# Swapping residues in an antibody Fv against a DUF2536 protein

The target is a DUF2536 domain-containing protein from Bacillales.

Target sequence: MKEFTVCYTFDHEIITEKMIKELDVNKEDVEQEVVEMMERNKYFIVKNDQGNYIINSYLVRFVRIINERILVK

Starting Fv, numbered sequentially along each chain: VH: EVQLQQSGPGLVKPSQTLSLTCAISGDSISSSRLRWNWIRQSPSRGLEWLGRTLIKGGVINDYAVSVKSRITINPDTSKNQFSLQLNSVTPEDTAVYYCARVPSGVGVGEPGFGFDVWGQGTMVTVSS VL: QAVVTQPASVSGSPGQSITISCTGTSSDLGDYLIFSWYQQHPGKAPKLIIYEDDKRPSGISYRFSGSKSGNTASLTISGLQAEDEANYYCSSFLNGYSFGGGTKVTVL

Predicted structure:
């Protein structure tokens, strides 16, 4: 398994979430998932150690995969 | 609607090869977002994952350690199906065999790590 | 392969809630286990009811909920109905799949 850290950038705030995927999933696959999710949903929920965030997709300026690490081989 | 249709013989003699086929409708075996699995179920051993195949740049196979020396799973892109071959069977291989789909979880609402579509099951008895 | 353990049986009365536990390996990798839950009626294939610890597939009743704490997953069935009488299997993913032995749910 591997863990991706997804970073959503807004005008005044950065919100991150972690996504767990199988080893064959690459950064480009996760990027496409985020694009599809934001295209389909005006609002979506990000859960992290800071809390639950309801995100307005139209207010996101950038999305970036800032980390990728192997948890289990 | 995605459906998995299994075929193959229900009786196999000891030491022979168990061979089953799973035909896919409503999806493509070539999708890099889908993983195609074989699972078996018996009263003595319960549910047991045997292995999987996926196509992502090439064919990628993963097999359970317990059967790795005897198992082969092959995709067939022309027929949109995948097969199970289990060599050197014994009566302990008697089970209901299922094929099942696992999405990669990268699509919106896709159940990652979950077997979300199952074949109908094939009872295979290993007996002389 | 990690062994997952679940109780052999659980019973409840109609309208009650029941919880089935599923415990994976207690090793240092236990926190990385990803759990799913399956319902199986006699003579039928298993049906996915919970994936990624706590998520419901489309078409699964909200009466089914999942949770995870460390290496232990829980399936809760609220508002128990006669149709919920079935075998329930947990599965964990770590580097391959492991299934629990199954829990027979009886509706009294």

All structures and binding effects here are computed rather than measured, so experiments might tell a different story.

## Heavy K56S

The first candidate puts serine in place of heavy K56 in CDR-H2. This lysine lies against target D24, hydrogen-bonds to its backbone and forms salt bridges with target D24 and D29.

Predicted binding under K56S is severely impaired, and the starting design remains the current lead. No reliable bound arrangement emerges. Serine probably lacks the reach and charge to engage these aspartates.

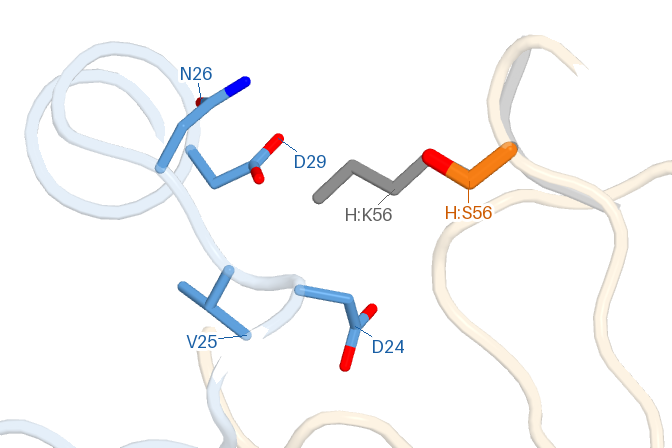
Heavy K56S laid onto the earlier pose, with the old side chain gray, the new one orange and target D24, V25, N26 and D29 blue. In every panel, a dashed line is a polar contact in that particular model; some don't hold up in repeat predictions, and the text doesn't count them.

## Heavy V106Y

Heavy V106, in CDR-H3, rests on target K21 and V25, and here becomes tyrosine.

Computed affinity after V106Y is sharply reduced, so valine stays. The Fv can no longer be placed with confidence, which suggests that a large ring does not fit where the compact valine sits.

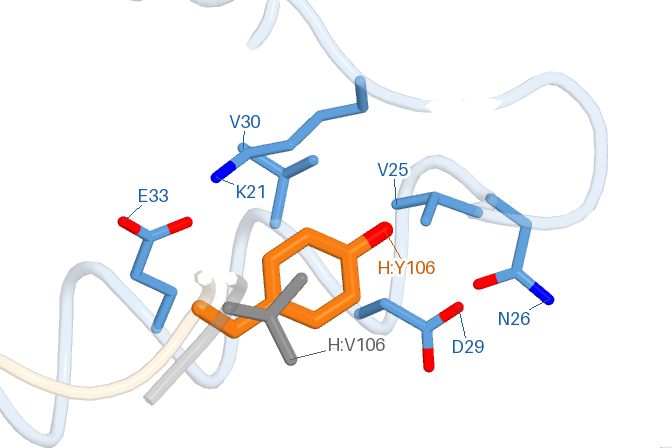
Heavy V106Y laid onto the earlier pose, near target K21, V25, D29 and E33.

## Light L94K

This swap introduces lysine at light L94, a CDR-L3 residue touching target V72.

With L94K, the Fv is expected to bind about equally well, and the current lead keeps its leucine. Lysine still meets target V72, while heavy F113 and light Y32 pick up contact with target M1. Its hydrocarbon stem presumably does the job of leucine.

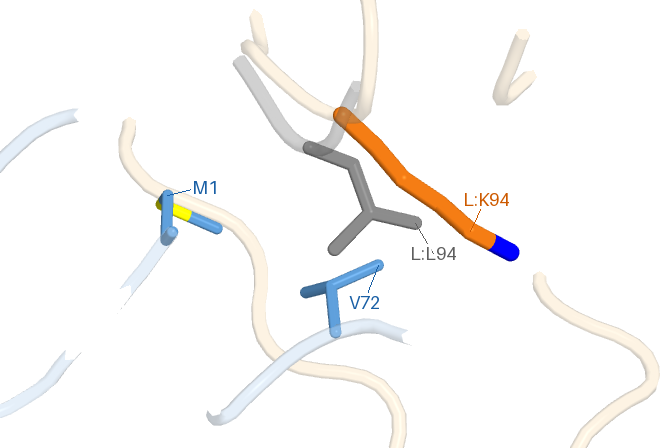
Light L94K beside target M1 and V72.

## Light I34W

Light I34, in CDR-L1, sits against target M1 and I20. The candidate carries tryptophan here.

The swap weakens predicted affinity and is dropped. There is no trustworthy complex to inspect, but both side chains are hydrophobic, so the size and shape of the indole are the likelier problem.

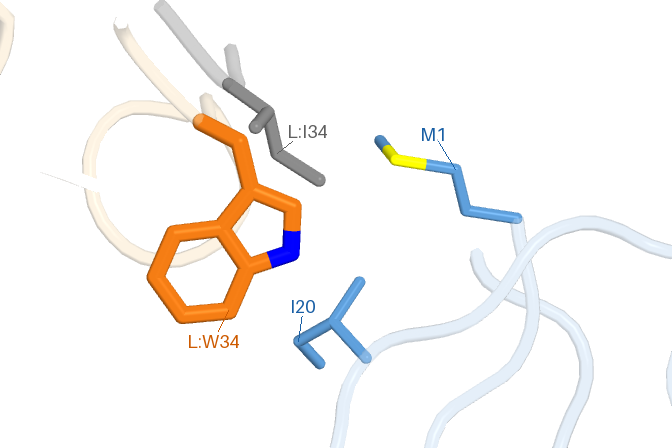
Light I34W with target M1 and I20.

## Light N95R

Light N95, in CDR-L3, touches target V72 and K73 and hydrogen-bonds to the K73 backbone. It now becomes arginine.

Modelled binding under N95R is improved, and this candidate becomes the current lead. Arginine keeps the backbone hydrogen bond and the contact with target V72, though it no longer lies against target K73. Elsewhere, heavy V106 reaches target E33. A long, flexible hydrogen-bond donor may suit this end of the target chain, but the contacts do not clearly explain the gain.

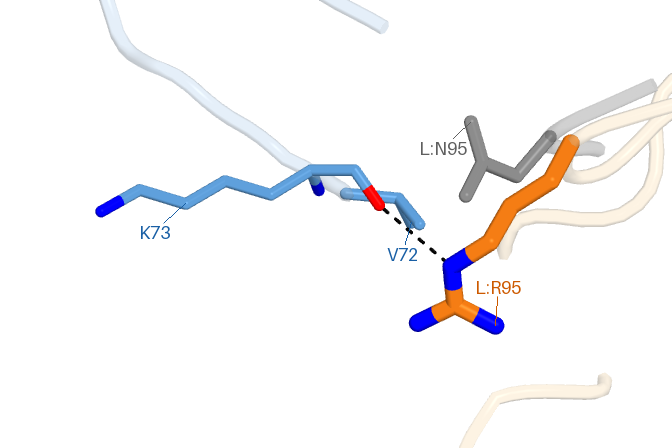
Light N95R next to target V72 and K73.

## Heavy V108M

Methionine replaces heavy V108, the CDR-H3 residue leaning on the target's helical E36, M37 and R40.

Predicted affinity after V108M is essentially unchanged, and the swap is not carried forward. The contacts do shift, with methionine leaving those partners for target F44. Heavy S104 gains hydrogen bonds to target K21 and E33, and heavy V106 exchanges target V25 for M19. The loop seems to find a different fit of similar quality.

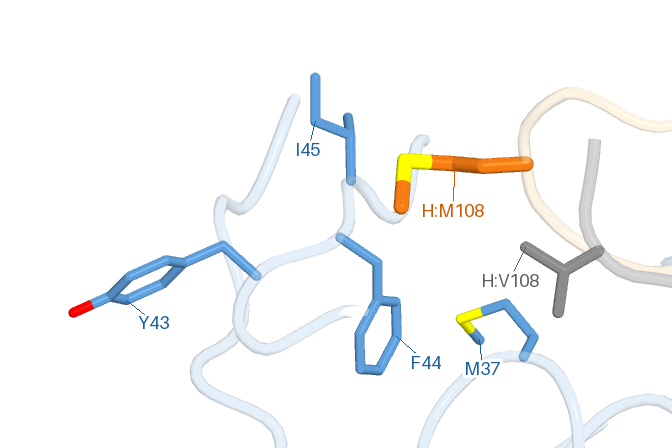
Heavy V108M, with the old binder laid onto the new pose, near target M37, Y43, F44 and I45.

## Heavy F113V

In the current lead, heavy F113 of CDR-H3 nestles against target M1, I20, K21 and E22. This candidate shortens it to valine.

If that swap is made, the Fv is predicted to bind far worse, so phenylalanine is retained. No convincing binding mode remains. Valine is probably too small to cover the surface that the ring spans.

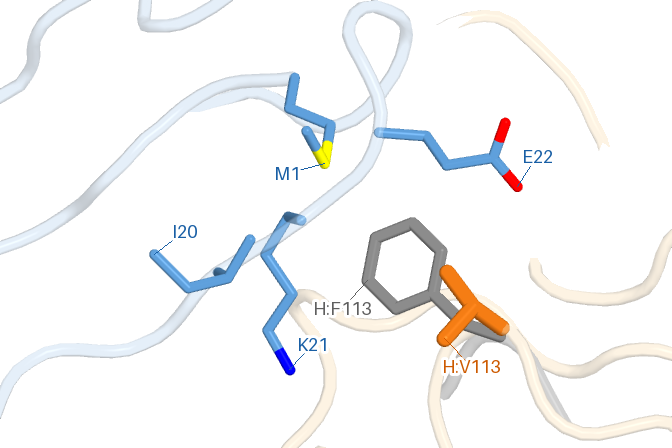
Heavy F113V laid onto the earlier pose, among target M1, I20, K21 and E22.

## Light R95F

Light R95, which contacts target V72 and hydrogen-bonds to the target K73 backbone, changes to phenylalanine.

R95F greatly weakens computed affinity, and arginine stays. The bound geometry becomes uncertain. Asparagine and arginine can each donate a side-chain hydrogen bond and phenylalanine cannot, so losing the link to the target backbone is a plausible cause.

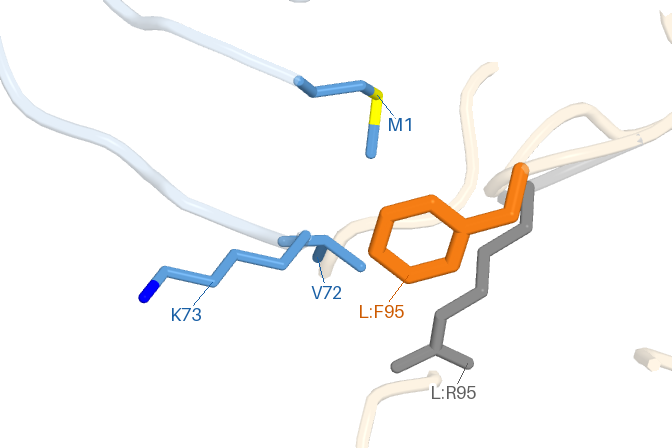
Light R95F laid onto the earlier pose, with target M1, V72 and K73.

## Heavy R35K

Heavy R35, in CDR-H1, presses on target E22 and forms salt bridges with target E22 and D24. Swapping it for lysine keeps the positive charge on a shorter side chain.

Binding under R35K is predicted to improve, and the swap joins light N95R in the current lead. Lysine makes the same interactions, while heavy L54 comes against target D24 and heavy V106 lets go of target E33. The slimmer side chain may allow neighbouring CDR-H2 to settle closer to the acidic loop.

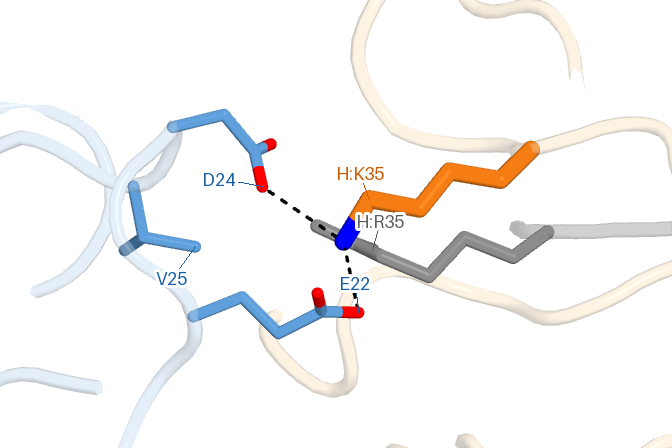
Heavy R35K beside target E22, D24 and V25.

## Heavy F113Y

Heavy F113 now touches target M1, K21 and E22. Tyrosine adds a hydroxyl to its ring.

Modelled affinity after F113Y is reduced, and the current lead stands. Tyrosine holds on to target E22 alone. Packing also loosens between heavy K35 and target E22, heavy K56 and target D24, and light I34 and target M1. The hydroxyl seems hard to accommodate without disturbing the surroundings. Together with the valine result, this points to a site closely matched to phenylalanine.

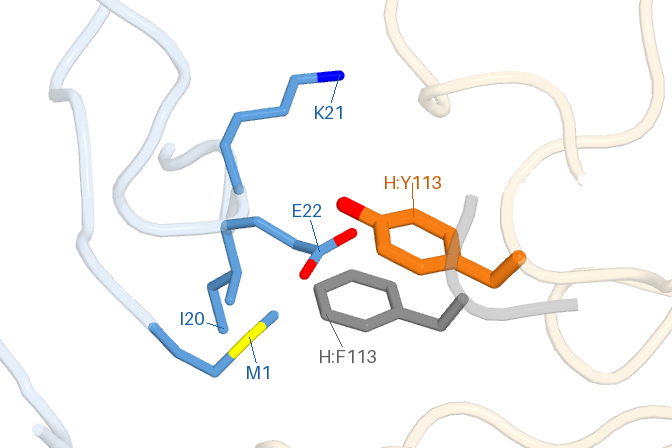
Heavy F113Y among target M1, I20, K21 and E22.

## Light Y32F

Light Y32, in CDR-L1, lies across target L71 and V72. Changing it to phenylalanine removes the hydroxyl.

With Y32F, the Fv is expected to bind much worse, so tyrosine is kept. The new ring still meets target L71 and V72, and the contacts do not account for the drop. Polarity on the ring may matter, perhaps for solvation or loop shape.

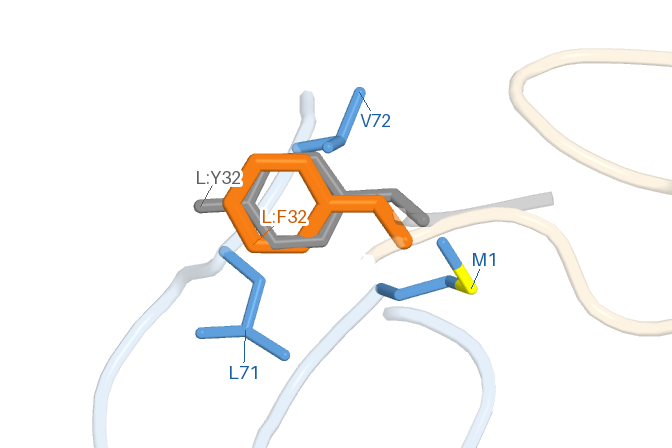
Light Y32F with target M1, L71 and V72.

## Heavy G107R

Heavy G107, in CDR-H3, only grazes target E36. This candidate gives the position an arginine.

G107R improves predicted affinity and enters the current lead alongside light N95R and heavy R35K. Arginine lies along target E36 and forms a salt bridge with it, while heavy R33 loses its own bridge to that glutamate. The heavy V108 backbone gains a hydrogen bond to target E36, and heavy V106 reaches target D29. This closer engagement of the helix apparently outweighs any repulsion from nearby target R40.

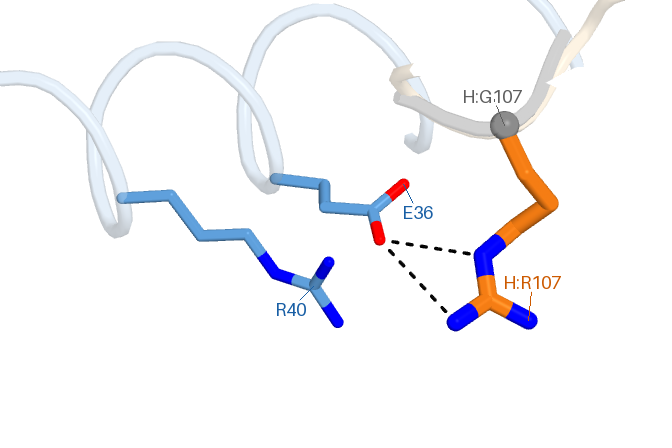
Heavy G107R near target E36 and R40.

## Heavy K35R

Heavy K35 rests on target E22 and pairs its charge with target E22 and D24. Here it returns to arginine, now with heavy R107 present.

Computed binding under K35R is impaired, and lysine stays. The salt bridges survive, but the packing against target E22 does not. Heavy L54 also leaves target D24, heavy K56 loses its bridge to target D29, and heavy R107 no longer lies along target E36. Lysine comes out ahead in both backgrounds, suggesting that fit matters here beyond charge alone.

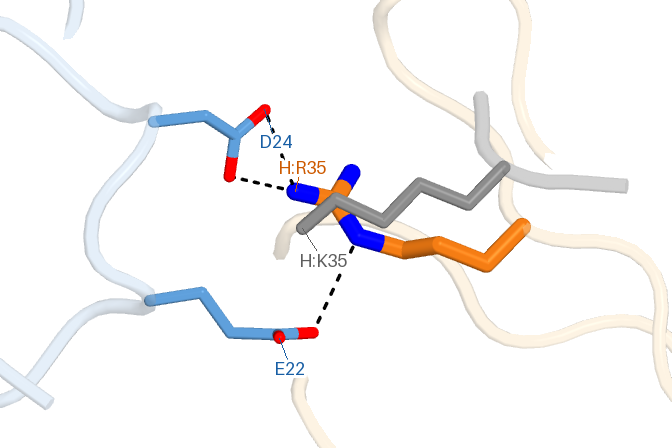
Heavy K35R beside target E22 and D24.

## Heavy R107I

Heavy R107 lies against target E36 and forms a salt bridge with it, close to target R40. Isoleucine makes the position branched and uncharged.

Affinity after R107I is predicted to fall, so the swap is discarded. Isoleucine finds no consistent partner on the target, and the hydrogen bond from the heavy V108 backbone to target E36 disappears. The charge pairing may help hold this part of the loop against the helix.

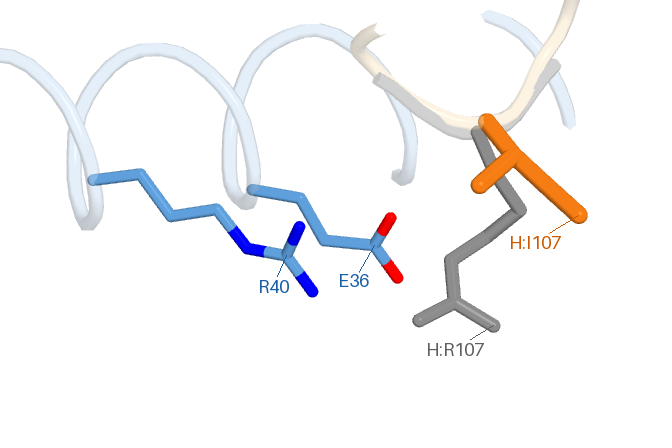
Heavy R107I with target E36 and R40.

## Heavy R107K

The same heavy R107, the salt-bridge partner of target E36, next becomes lysine.

If R107K is made, the Fv is predicted to bind about as well, and the current lead keeps arginine. Lysine only brushes target E36, so a close salt bridge seems dispensable. Positive charge in the vicinity of the glutamate may be enough.

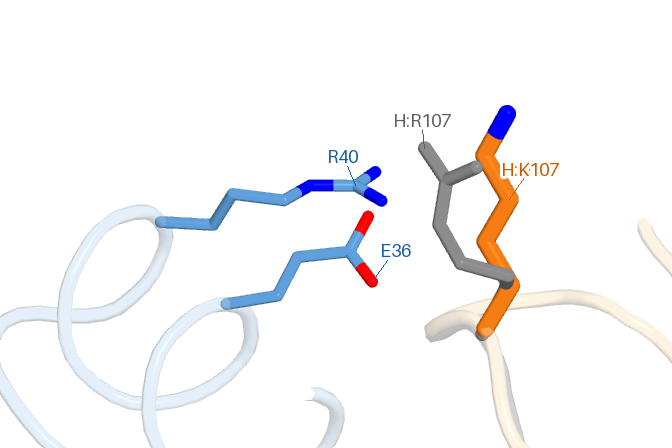
Heavy R107K next to target E36 and R40.

## Light Y32H

Histidine takes the place of light Y32, whose ring covers target L71 and V72.

Y32H leaves modelled affinity roughly as it is, and tyrosine remains in the current lead. Histidine touches the same residues, although heavy R107 packs less closely against target E36. Since histidine is tolerated and phenylalanine is not, the useful feature is probably a ring bearing a polar group, though no specific polar partner is evident.

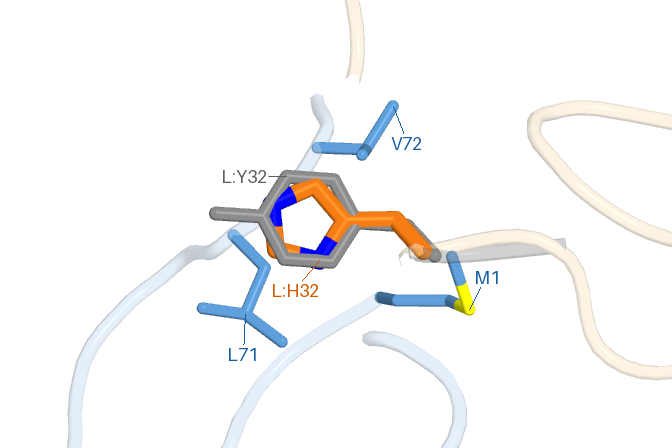
Light Y32H near target M1, L71 and V72.

## Heavy R107L

This candidate puts leucine at heavy R107, where arginine runs along target E36 and pairs with its charge.

Predicted binding under R107L is heavily impaired, and the current lead is unchanged. Leucine makes only glancing contact with target E36. That is equally true of the tolerated lysine, so the missing positive charge is the likelier explanation. The contacts do not show why leucine fares worse than isoleucine.

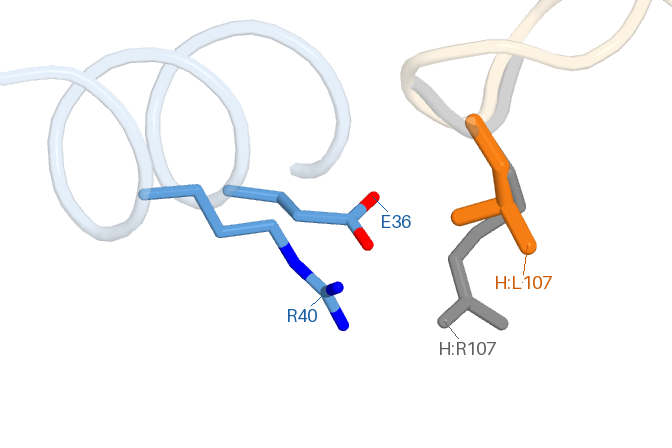
Heavy R107L beside target E36 and R40.

## Heavy R35K + heavy G107R + light N95R

The best design overall carries these three swaps. Its modelled interface is confident, and it is predicted to bind far better than the starting Fv.

Final sequence: VH: EVQLQQSGPGLVKPSQTLSLTCAISGDSISSSRLKWNWIRQSPSRGLEWLGRTLIKGGVINDYAVSVKSRITINPDTSKNQFSLQLNSVTPEDTAVYYCARVPSGVRVGEPGFGFDVWGQGTMVTVSS VL: QAVVTQPASVSGSPGQSITISCTGTSSDLGDYLIFSWYQQHPGKAPKLIIYEDDKRPSGISYRFSGSKSGNTASLTISGLQAEDEANYYCSSFLRGYSFGGGTKVTVL

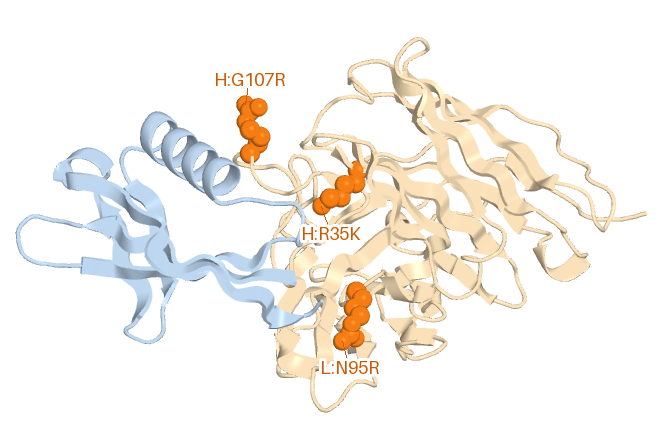
The whole final complex, with the target pale blue, the binder pale orange and the side chains of heavy K35, heavy R107 and light R95 as orange spheres.

The predictions favor positive charge facing the target's acidic residues. Heavy K35, R52 and K56 engage the patch formed by target E22, D24 and D29, with lysine preferred over arginine at heavy 35. Heavy 107, opposite target E36, does well with either arginine or lysine.

Around target M1, I20, K21 and V25, shape appears to matter most. The favored residues are phenylalanine at heavy 113 and compact hydrophobics at heavy 106 and light 34. Heavy G105 adds a backbone hydrogen bond to target K21, and light F93 touches target M1 and E22, though these positions, like heavy R52, are untested.

Along target L71 to K73, the predictions favor a polar ring at light 32, either tyrosine or histidine, and a hydrogen-bond donor at light 95, preferably arginine. Light 94 and heavy 108 look more permissive, accepting lysine and methionine respectively.

To preserve predicted affinity, avoid serine at heavy 56, aliphatic side chains at heavy 107, bulky aromatics at heavy 106 or light 34, a smaller or hydroxylated side chain at heavy 113, and phenylalanine at light 32 or light 95.